# A helical minibinder against an ArsR-family regulator

The target was an ArsR-family transcriptional regulator from Desulfovibrionaceae, or possibly one domain of it. The site was a largely helical surface, rich in leucine, formed by the start of the chain and a stretch much farther along. Facing it was a three-helix minibinder of 74 residues.

Target sequence: MHLMEQLAERLKGLSDPTRLRLLALLDCGELCICDLMEALSLPQSKVSRHMSFLKKSGWVTSHRKGKWVYYTLADPDDQLQVAILTTLREYLPNLAVGAEDHERLKQYLKIKNADSCG

Starting binder: GYSIKDLIIGILRSVIRYLRNNGTGDPDFLDALEALLDAIQTTTDDDDDDDAFSAYFDRFYRLLRRAARDDDDD

This is the structural model for those sequences.
């Protein structure tokens, strides 16, 4: 309802290093659950729980293609969220906490087409 | 690369700039946001671990929740 309530809820989504790592990966584009699991080296249950939290706080959306779920950054709902997302996109590509995640994703994507989702 | 502290500073700046440009928010709330930004920017100790991360977001979150509550009262 009010701008400050919405901002508080969106901030909760950003208050976890694992969720920031997930957002950094999604900054590159649409990814499926398997991509995120491999990049973070985390089990599906933990990734799914964080993605649910990011969806509720307005940062991520999902859709199903066949039997797999895919995730993207959500379109912002208001101009304040636009401003915050713009700032996130400036920092996330070089955020130290997730430095190894992008390399793991790159390596996984090179071999992914053999027998994986997506 | 950037630390999470760098990111929080960036987010705070963006929020303050937006609120000022739009005339939104109680002046005391905006002053509190500026004070938080200054406090984070002037912290140079080596305590920026997981506890520091939680503390920055927690202070920001508490200020936002207080501002939301004050709107309901008035």
């Amino acid at each position: 309802m009010h701008l400050m309530e919405q901002l508080a809820e969106r901030l909760k989504g950003l208050s976890d290093p694992t969720r920031l790592r997930l957002l950094a990966l999604l900054d590159c584009g649409e990814l499926c659950i398997c991509d995120l699991m491999e990049a973070l080296s985390l089990p599906q249950s933990k990734v799914s729980r964080h993605m649910s939290f990011l969806k509720k706080s307005g940062w991520v959306t999902s859709h199903r293609k066949g039997k797999w779920v895919y995730y993207t950054l959500a379109d912002p709902d208001d101009q304040l969220q636009v401003a915050i997302l713009t700032t996130l996109r400036e920092y996330l590509p070089n955020l130290a906490v997730g430095a190894e995640d992008h390399e793991r994703l790159k390596q996984y994507l090179k071999i992914k087409n053999a027998d994986s989702c997506g | 690369g950037y630390s999470i502290k760098d990111l929080i500073i960036g987010i705070l700046r963006s929020v303050i700039r937006y609120l000022r440009n739009n005339g939104t928010g109680d002046p005391d709330f905006l002053d509190a946001l500026e004070a938080l930004l200054d406090a984070i920017q002037t912290t140079t100790d080596d305590d920026d671990d997981d506890d520091a991360f939680s503390a920055y977001f927690d202070r920001f979150y508490r200020l936002l929740r207080r501002a939301a509550r004050d709107d309901d009262d008035d």

All structures and binding effects here came from a prediction model, and none was measured in a laboratory. Each round made a pair of swaps in the reference, the best design up to that point.

## Binder helices 1 and 3

Round 1 swapped I to Q at position 11 and R to A at position 65, for a large predicted loss. Glutamine kept the isoleucine's contact with target I84 and added target T87, while position 65 still only grazed target A8. A polar amide was probably a poor fit for this greasy spot, though the arginine's removal may have contributed.

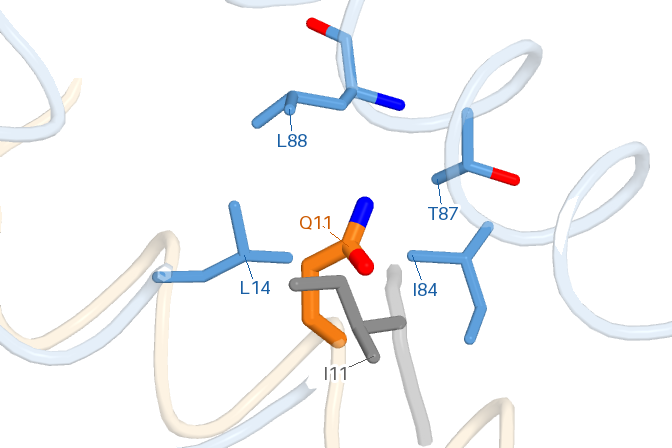
I to Q at binder position 11 near target L14, I84, T87 and L88, with the old side chain gray, the new one orange and target residues blue. Here and below, any dashes link polar atoms that lie close in one sampled model; the text counts only contacts that most of the models share.

In round 2, I to T at position 11 and F to E at position 60 underperformed in silico. Threonine only brushed target I84 and its neighbours, and glutamate gave up the ring's contact with target L11. Both swaps put polar groups where hydrocarbon had met hydrocarbon, a plausible cost.

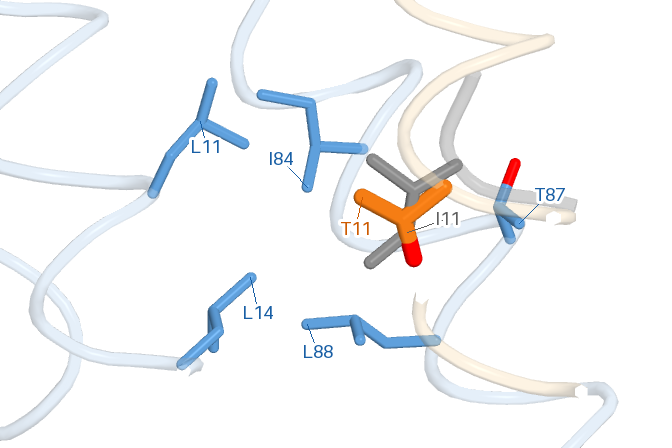
I to T at binder position 11, with target L11, L14, I84, T87 and L88.

Round 3, D to L at position 6 with F to K at position 53, was predicted to bind worse. The aspartate had rested against target Y91, and the phenylalanine had covered target S15, D16, P17 and L20. Neither replacement held a lasting contact, so either could have been responsible.

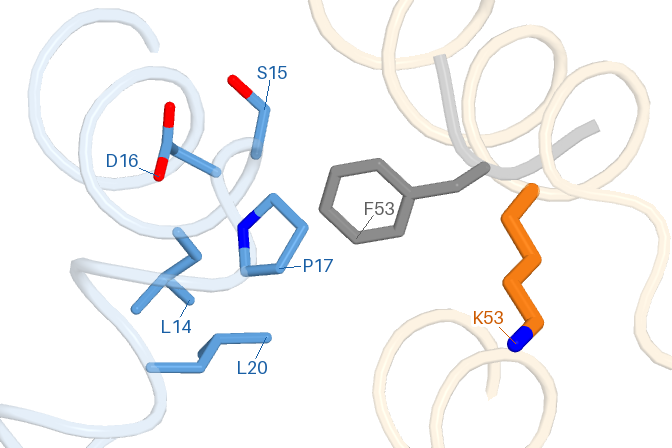
F to K at binder position 53, with target L14, S15, D16, P17 and L20.

The modelled interface deteriorated in round 4, with L to F at position 64 and A to R at position 67. Leucine had sat against target L7, A8 and L11; the ring traded A8 for M4, perhaps being too bulky to settle as closely. Arginine lost the alanine's faint touch on target M4.

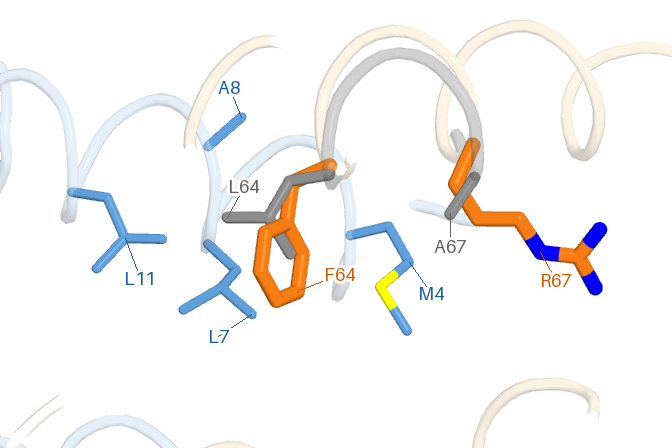
L to F at binder position 64 and A to R at position 67, with target M4, L7, A8 and L11.

## Aromatic side chains around the site

Round 5 combined Y to W at position 2 with Y to W at position 61, and the model rated it less likely to bind. Position 2 kept target Y91 and N94, along with its backbone hydrogen bonds to target N94 and A96, and added target L95. Position 61 stayed against target A8 and K12. These contacts did not explain the loss.

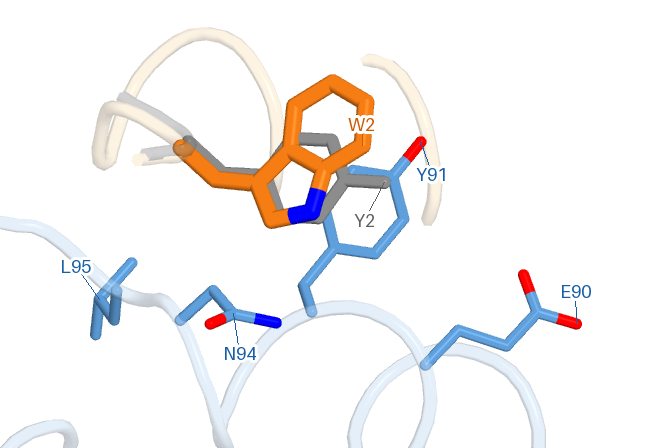
Y to W at binder position 2, with target E90, Y91, N94 and L95.

Y to W at position 18 and A to I at position 68 brought a predicted loss in round 6. Tryptophan added target A83 to the tyrosine's Q79 and L80, while isoleucine kept target M4 but left E5. Binder L19 and F29 both lost target M4, suggesting that the added bulk shifted the helices.

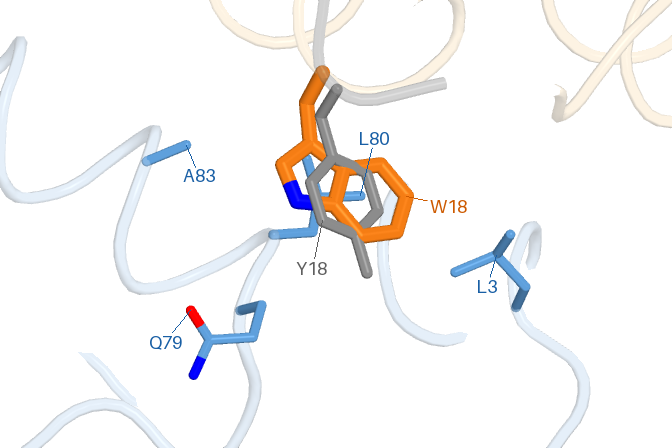
Y to W at binder position 18, with target L3, Q79, L80 and A83.

Round 7 made F to L at position 57 and D to A at position 72, and underperformed in silico. The ring had spanned target L11, L14 and S15, whereas leucine reached only S15. Alanine removed a negative charge near target E5, which should have been harmless or helpful, so the lost hydrophobic contact was the likelier cause.

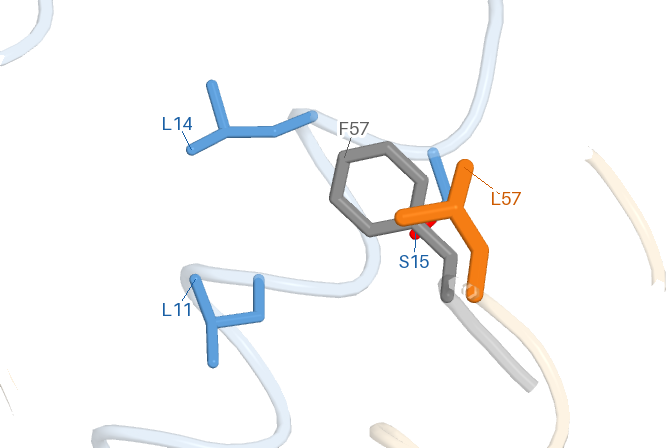
F to L at binder position 57, with target L11, L14 and S15.

In round 8, D to N at position 6 and F to L at position 53 left predicted binding about level, and the reference stayed. Asparagine, similar in shape to aspartate, preserved the contact with target Y91. Leucine lost the ring's whole patch, from target S15 to L20. That patch therefore seemed dispensable, and round 3's loss more likely came from the lysine's charge or from position 6.

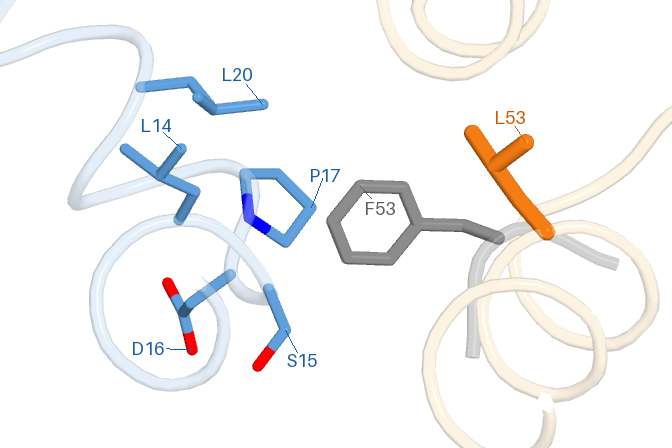
F to L at binder position 53, with target L14, S15, D16, P17 and L20.

## The inner face of helix 1

Round 9, V to L at position 15 with R to D at position 65, was predicted to bind worse. Valine had bridged target L7 and I84; leucine exchanged I84 for L80, and binder F57 lost target L11. Aspartate gave up the arginine's light touch on target A8. The longer leucine may have disturbed a close fit, although the charge reversal could also have mattered.

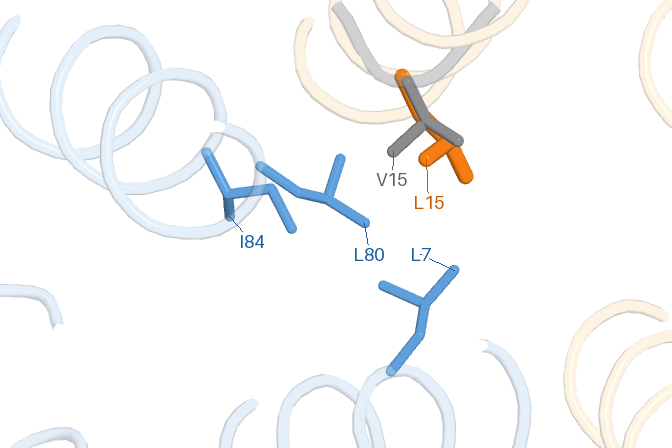
V to L at binder position 15, with target L7, L80 and I84.

With L to Y at position 7 and L to P at position 64, round 10 suffered a large predicted loss. The model could no longer place the binder reliably. Binder L7 had nestled among target L20, L88 and Y91, where tyrosine may have been too large and polar. Proline, unable to donate a backbone hydrogen bond, may have broken helix 3 opposite target L7, A8 and L11.

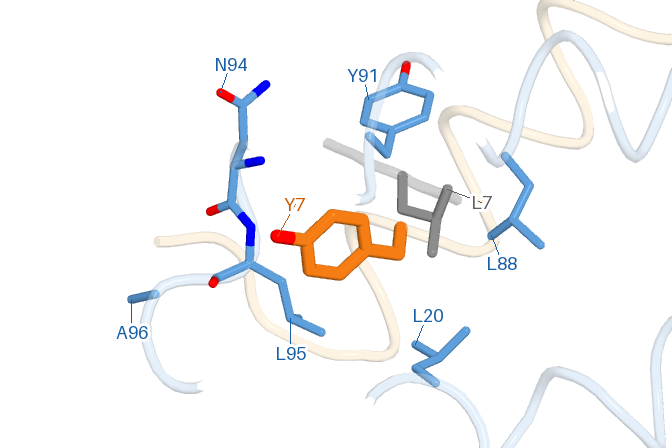
L to Y at binder position 7, with target L20, L88, Y91, N94, L95 and A96.

Round 11 swapped S to T at position 14 and D to E at position 71, and the modelled interface improved. Threonine retained the serine's hydrogen bond to target T87 and, with an extra methyl group, met target A83 and I84. Aspartate had found no stable partner, but the longer glutamate lay against target M1 and M4 and hydrogen-bonded to the M1 backbone. Either extension could have supplied the gain, and both entered the new reference.

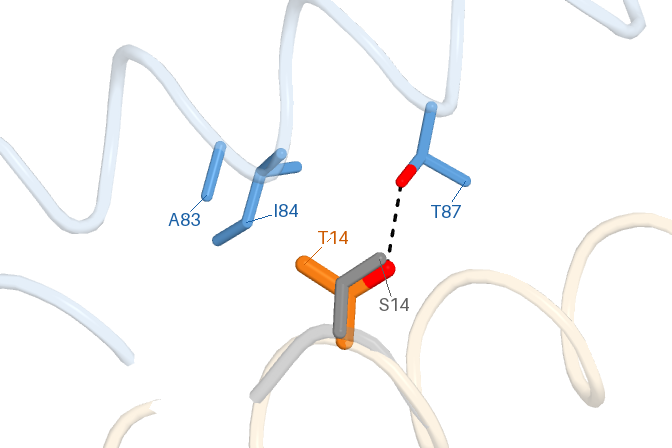
S to T at binder position 14, with target A83, I84 and T87.

## The binder's N-terminal loop and adjoining helices

Y to D at position 2 and L to M at position 19 made round 12 less likely to bind, by the model. Aspartate still touched target N94, but lost Y91 and the backbone hydrogen bonds to target N94 and A96. Binder I4 also lost target P17, L20 and V97. Since methionine kept the leucine's contact with target M4, a loosened loop was the more plausible cause.

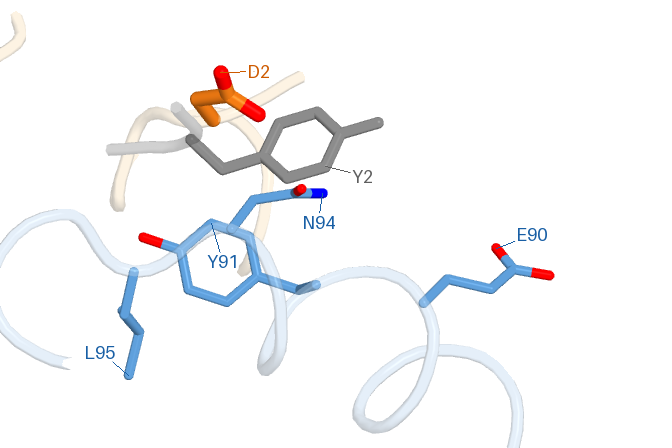
Y to D at binder position 2, with target E90, Y91, N94 and L95.

Round 13 paired G to S at position 10 with V to W at position 15 and was predicted to bind far worse. Serine turned a glancing contact with target Y91 into a hydrogen bond, and tryptophan added target L11 and L80 to the valine's L7 and I84. However, binder I4, D6 and V64's predecessor L64 lost target P17, Y91 and L7, respectively. Larger side chains may have wedged the surfaces out of alignment.

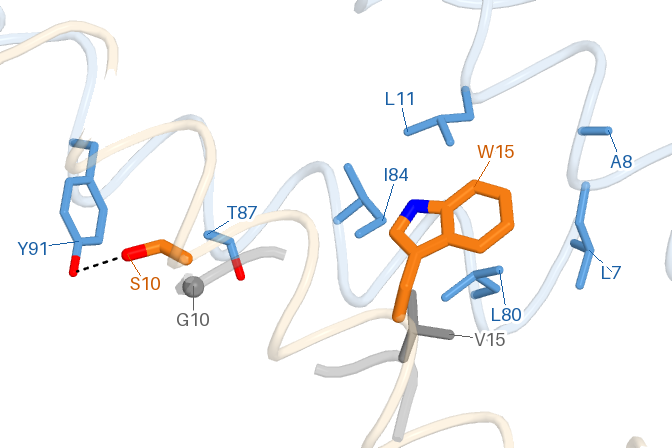
V to W at binder position 15 and G to S at position 10, with target L7, A8, L11, L80, I84, T87 and Y91.

In round 14, G to S at position 1 and L to V at position 64 outperformed the reference in silico. Glycine had only skimmed target N94, whereas serine settled against target A96. Valine kept target L7, A8 and L11 and added M4, possibly because its smaller size let helix 3 sit closer. Binder D50 gained target P17, while binder I4 lost P17 and L20 and binder E71 lost its packing against target M1. Both swaps were carried forward, their separate effects unknown.

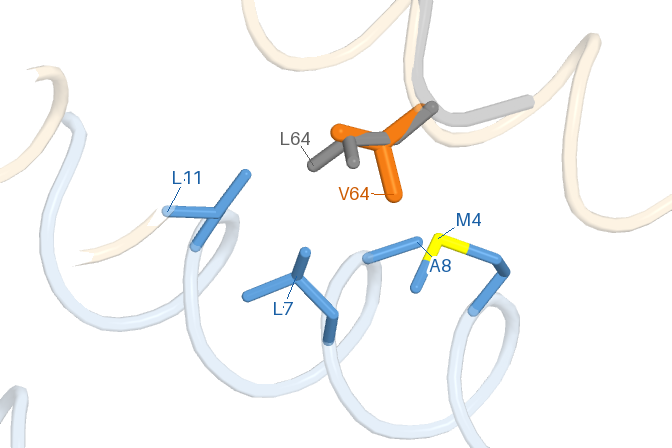
L to V at binder position 64, with target M4, L7, A8 and L11.

## Around the target's N-terminal helix

Predicted binding was essentially unchanged in round 15, after L to F at position 19 and D to R at position 58. The ring added target L3 and L80 to the leucine's M4, but binder A67 lost M4. Position 58 stayed clear of the target with either charge. Wider contact brought no evident benefit, and neither swap was kept.

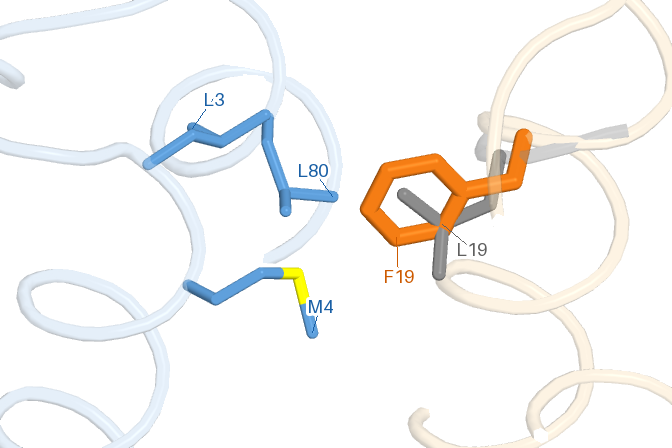
L to F at binder position 19, with target L3, M4 and L80.

Round 16 tried I to V at position 11 with L to F at position 19, and performed about like the reference in silico, so it was set aside. The ring behaved as before. Valine, like isoleucine in this reference, lightly touched target L11, I84, T87 and L88, though it missed L14. Alongside rounds 1 and 2, this suggested that being nonpolar mattered more at position 11 than exact size.

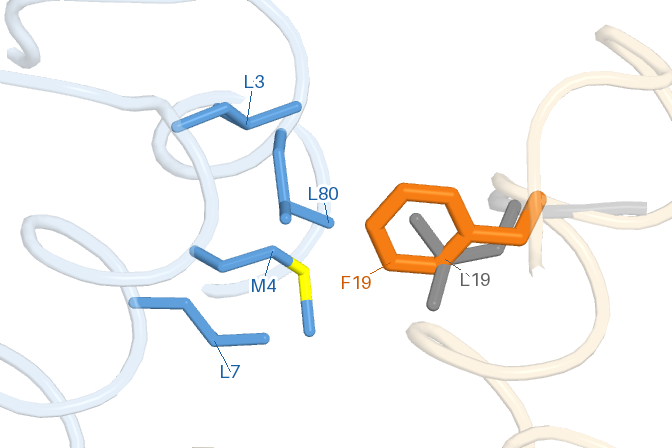
L to F at binder position 19, with target L3, M4, L7 and L80.

A to R at position 39 and D to A at position 72 gave no clear predicted gain or loss in round 17, and the reference stood. Position 39 remained away from the target, and binder V64 lost target M4. Removing the like charge beside target E5 had little apparent effect, which supported attributing round 7's loss to position 57.

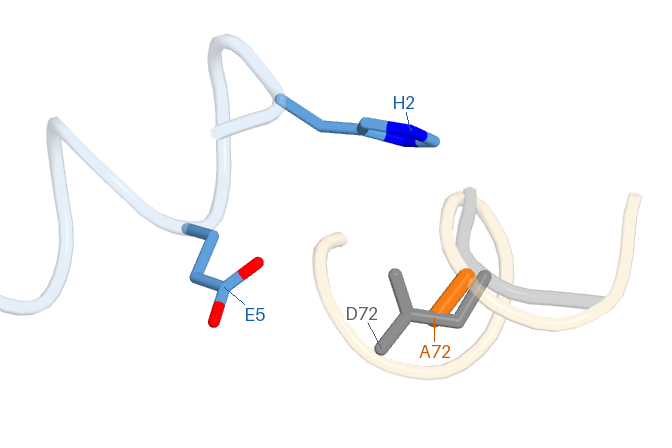
D to A at binder position 72, with target H2 and E5.

The modelled interface deteriorated in round 18, with F to N at position 57 and E to I at position 71. Asparagine, like leucine earlier, kept only target S15 and lost L11 and L14. Glutamate had by now been hydrogen-bonding to the backbone of target M4; isoleucine's side chain could not, and only grazed that residue. Both losses plausibly contributed.

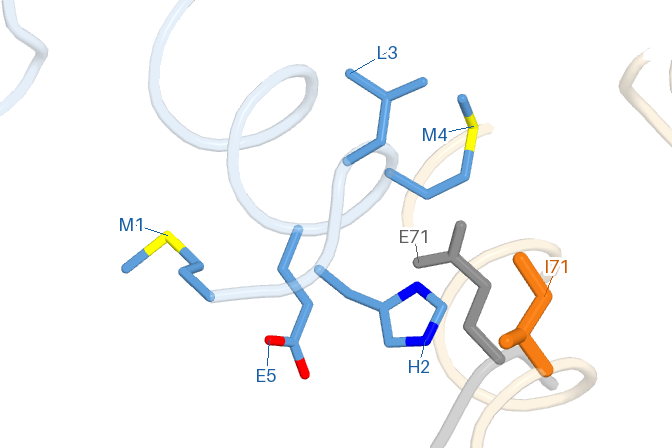
E to I at binder position 71, with target M1, H2, L3, M4 and E5.

## The whole interface

The best design came from round 14 and carried S1, T14, V64 and E71. It was predicted to bind far better than the starting binder, with a confidently modelled interface.

Final binder: SYSIKDLIIGILRTVIRYLRNNGTGDPDFLDALEALLDAIQTTTDDDDDDDAFSAYFDRFYRLVRRAARDEDDD

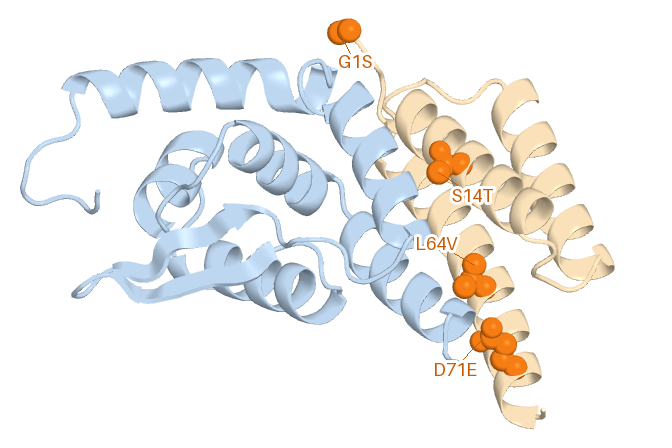
The final complex, with the target pale blue, the binder pale orange and side chains that differ from the start as orange spheres.

Because swaps came in pairs, each positional preference remained an inference. The predictions favored a closely fitted hydrophobic core: binder L7 among target L20, L88 and Y91, isoleucine or valine at position 11, and compact valines at positions 15 and 64 against target L7. Binder F57 and F60 covered target L11, whereas the ring at position 53 appeared replaceable by leucine.

At the edges, the predictions favored binder S1 and Y2 along the target's N94 to A96 stretch, T14 for hydrogen bonding to target T87 while touching A83 and I84, and E71 for reaching the target's N-terminal backbone. They disfavored polar side chains at positions 11, 57 and 60, extra bulk at 7, 15 and 64, and proline within helix 3. Additional contacts alone did not ensure a predicted gain; this target appeared to want small extensions at the rim around an uncrowded, nonpolar centre.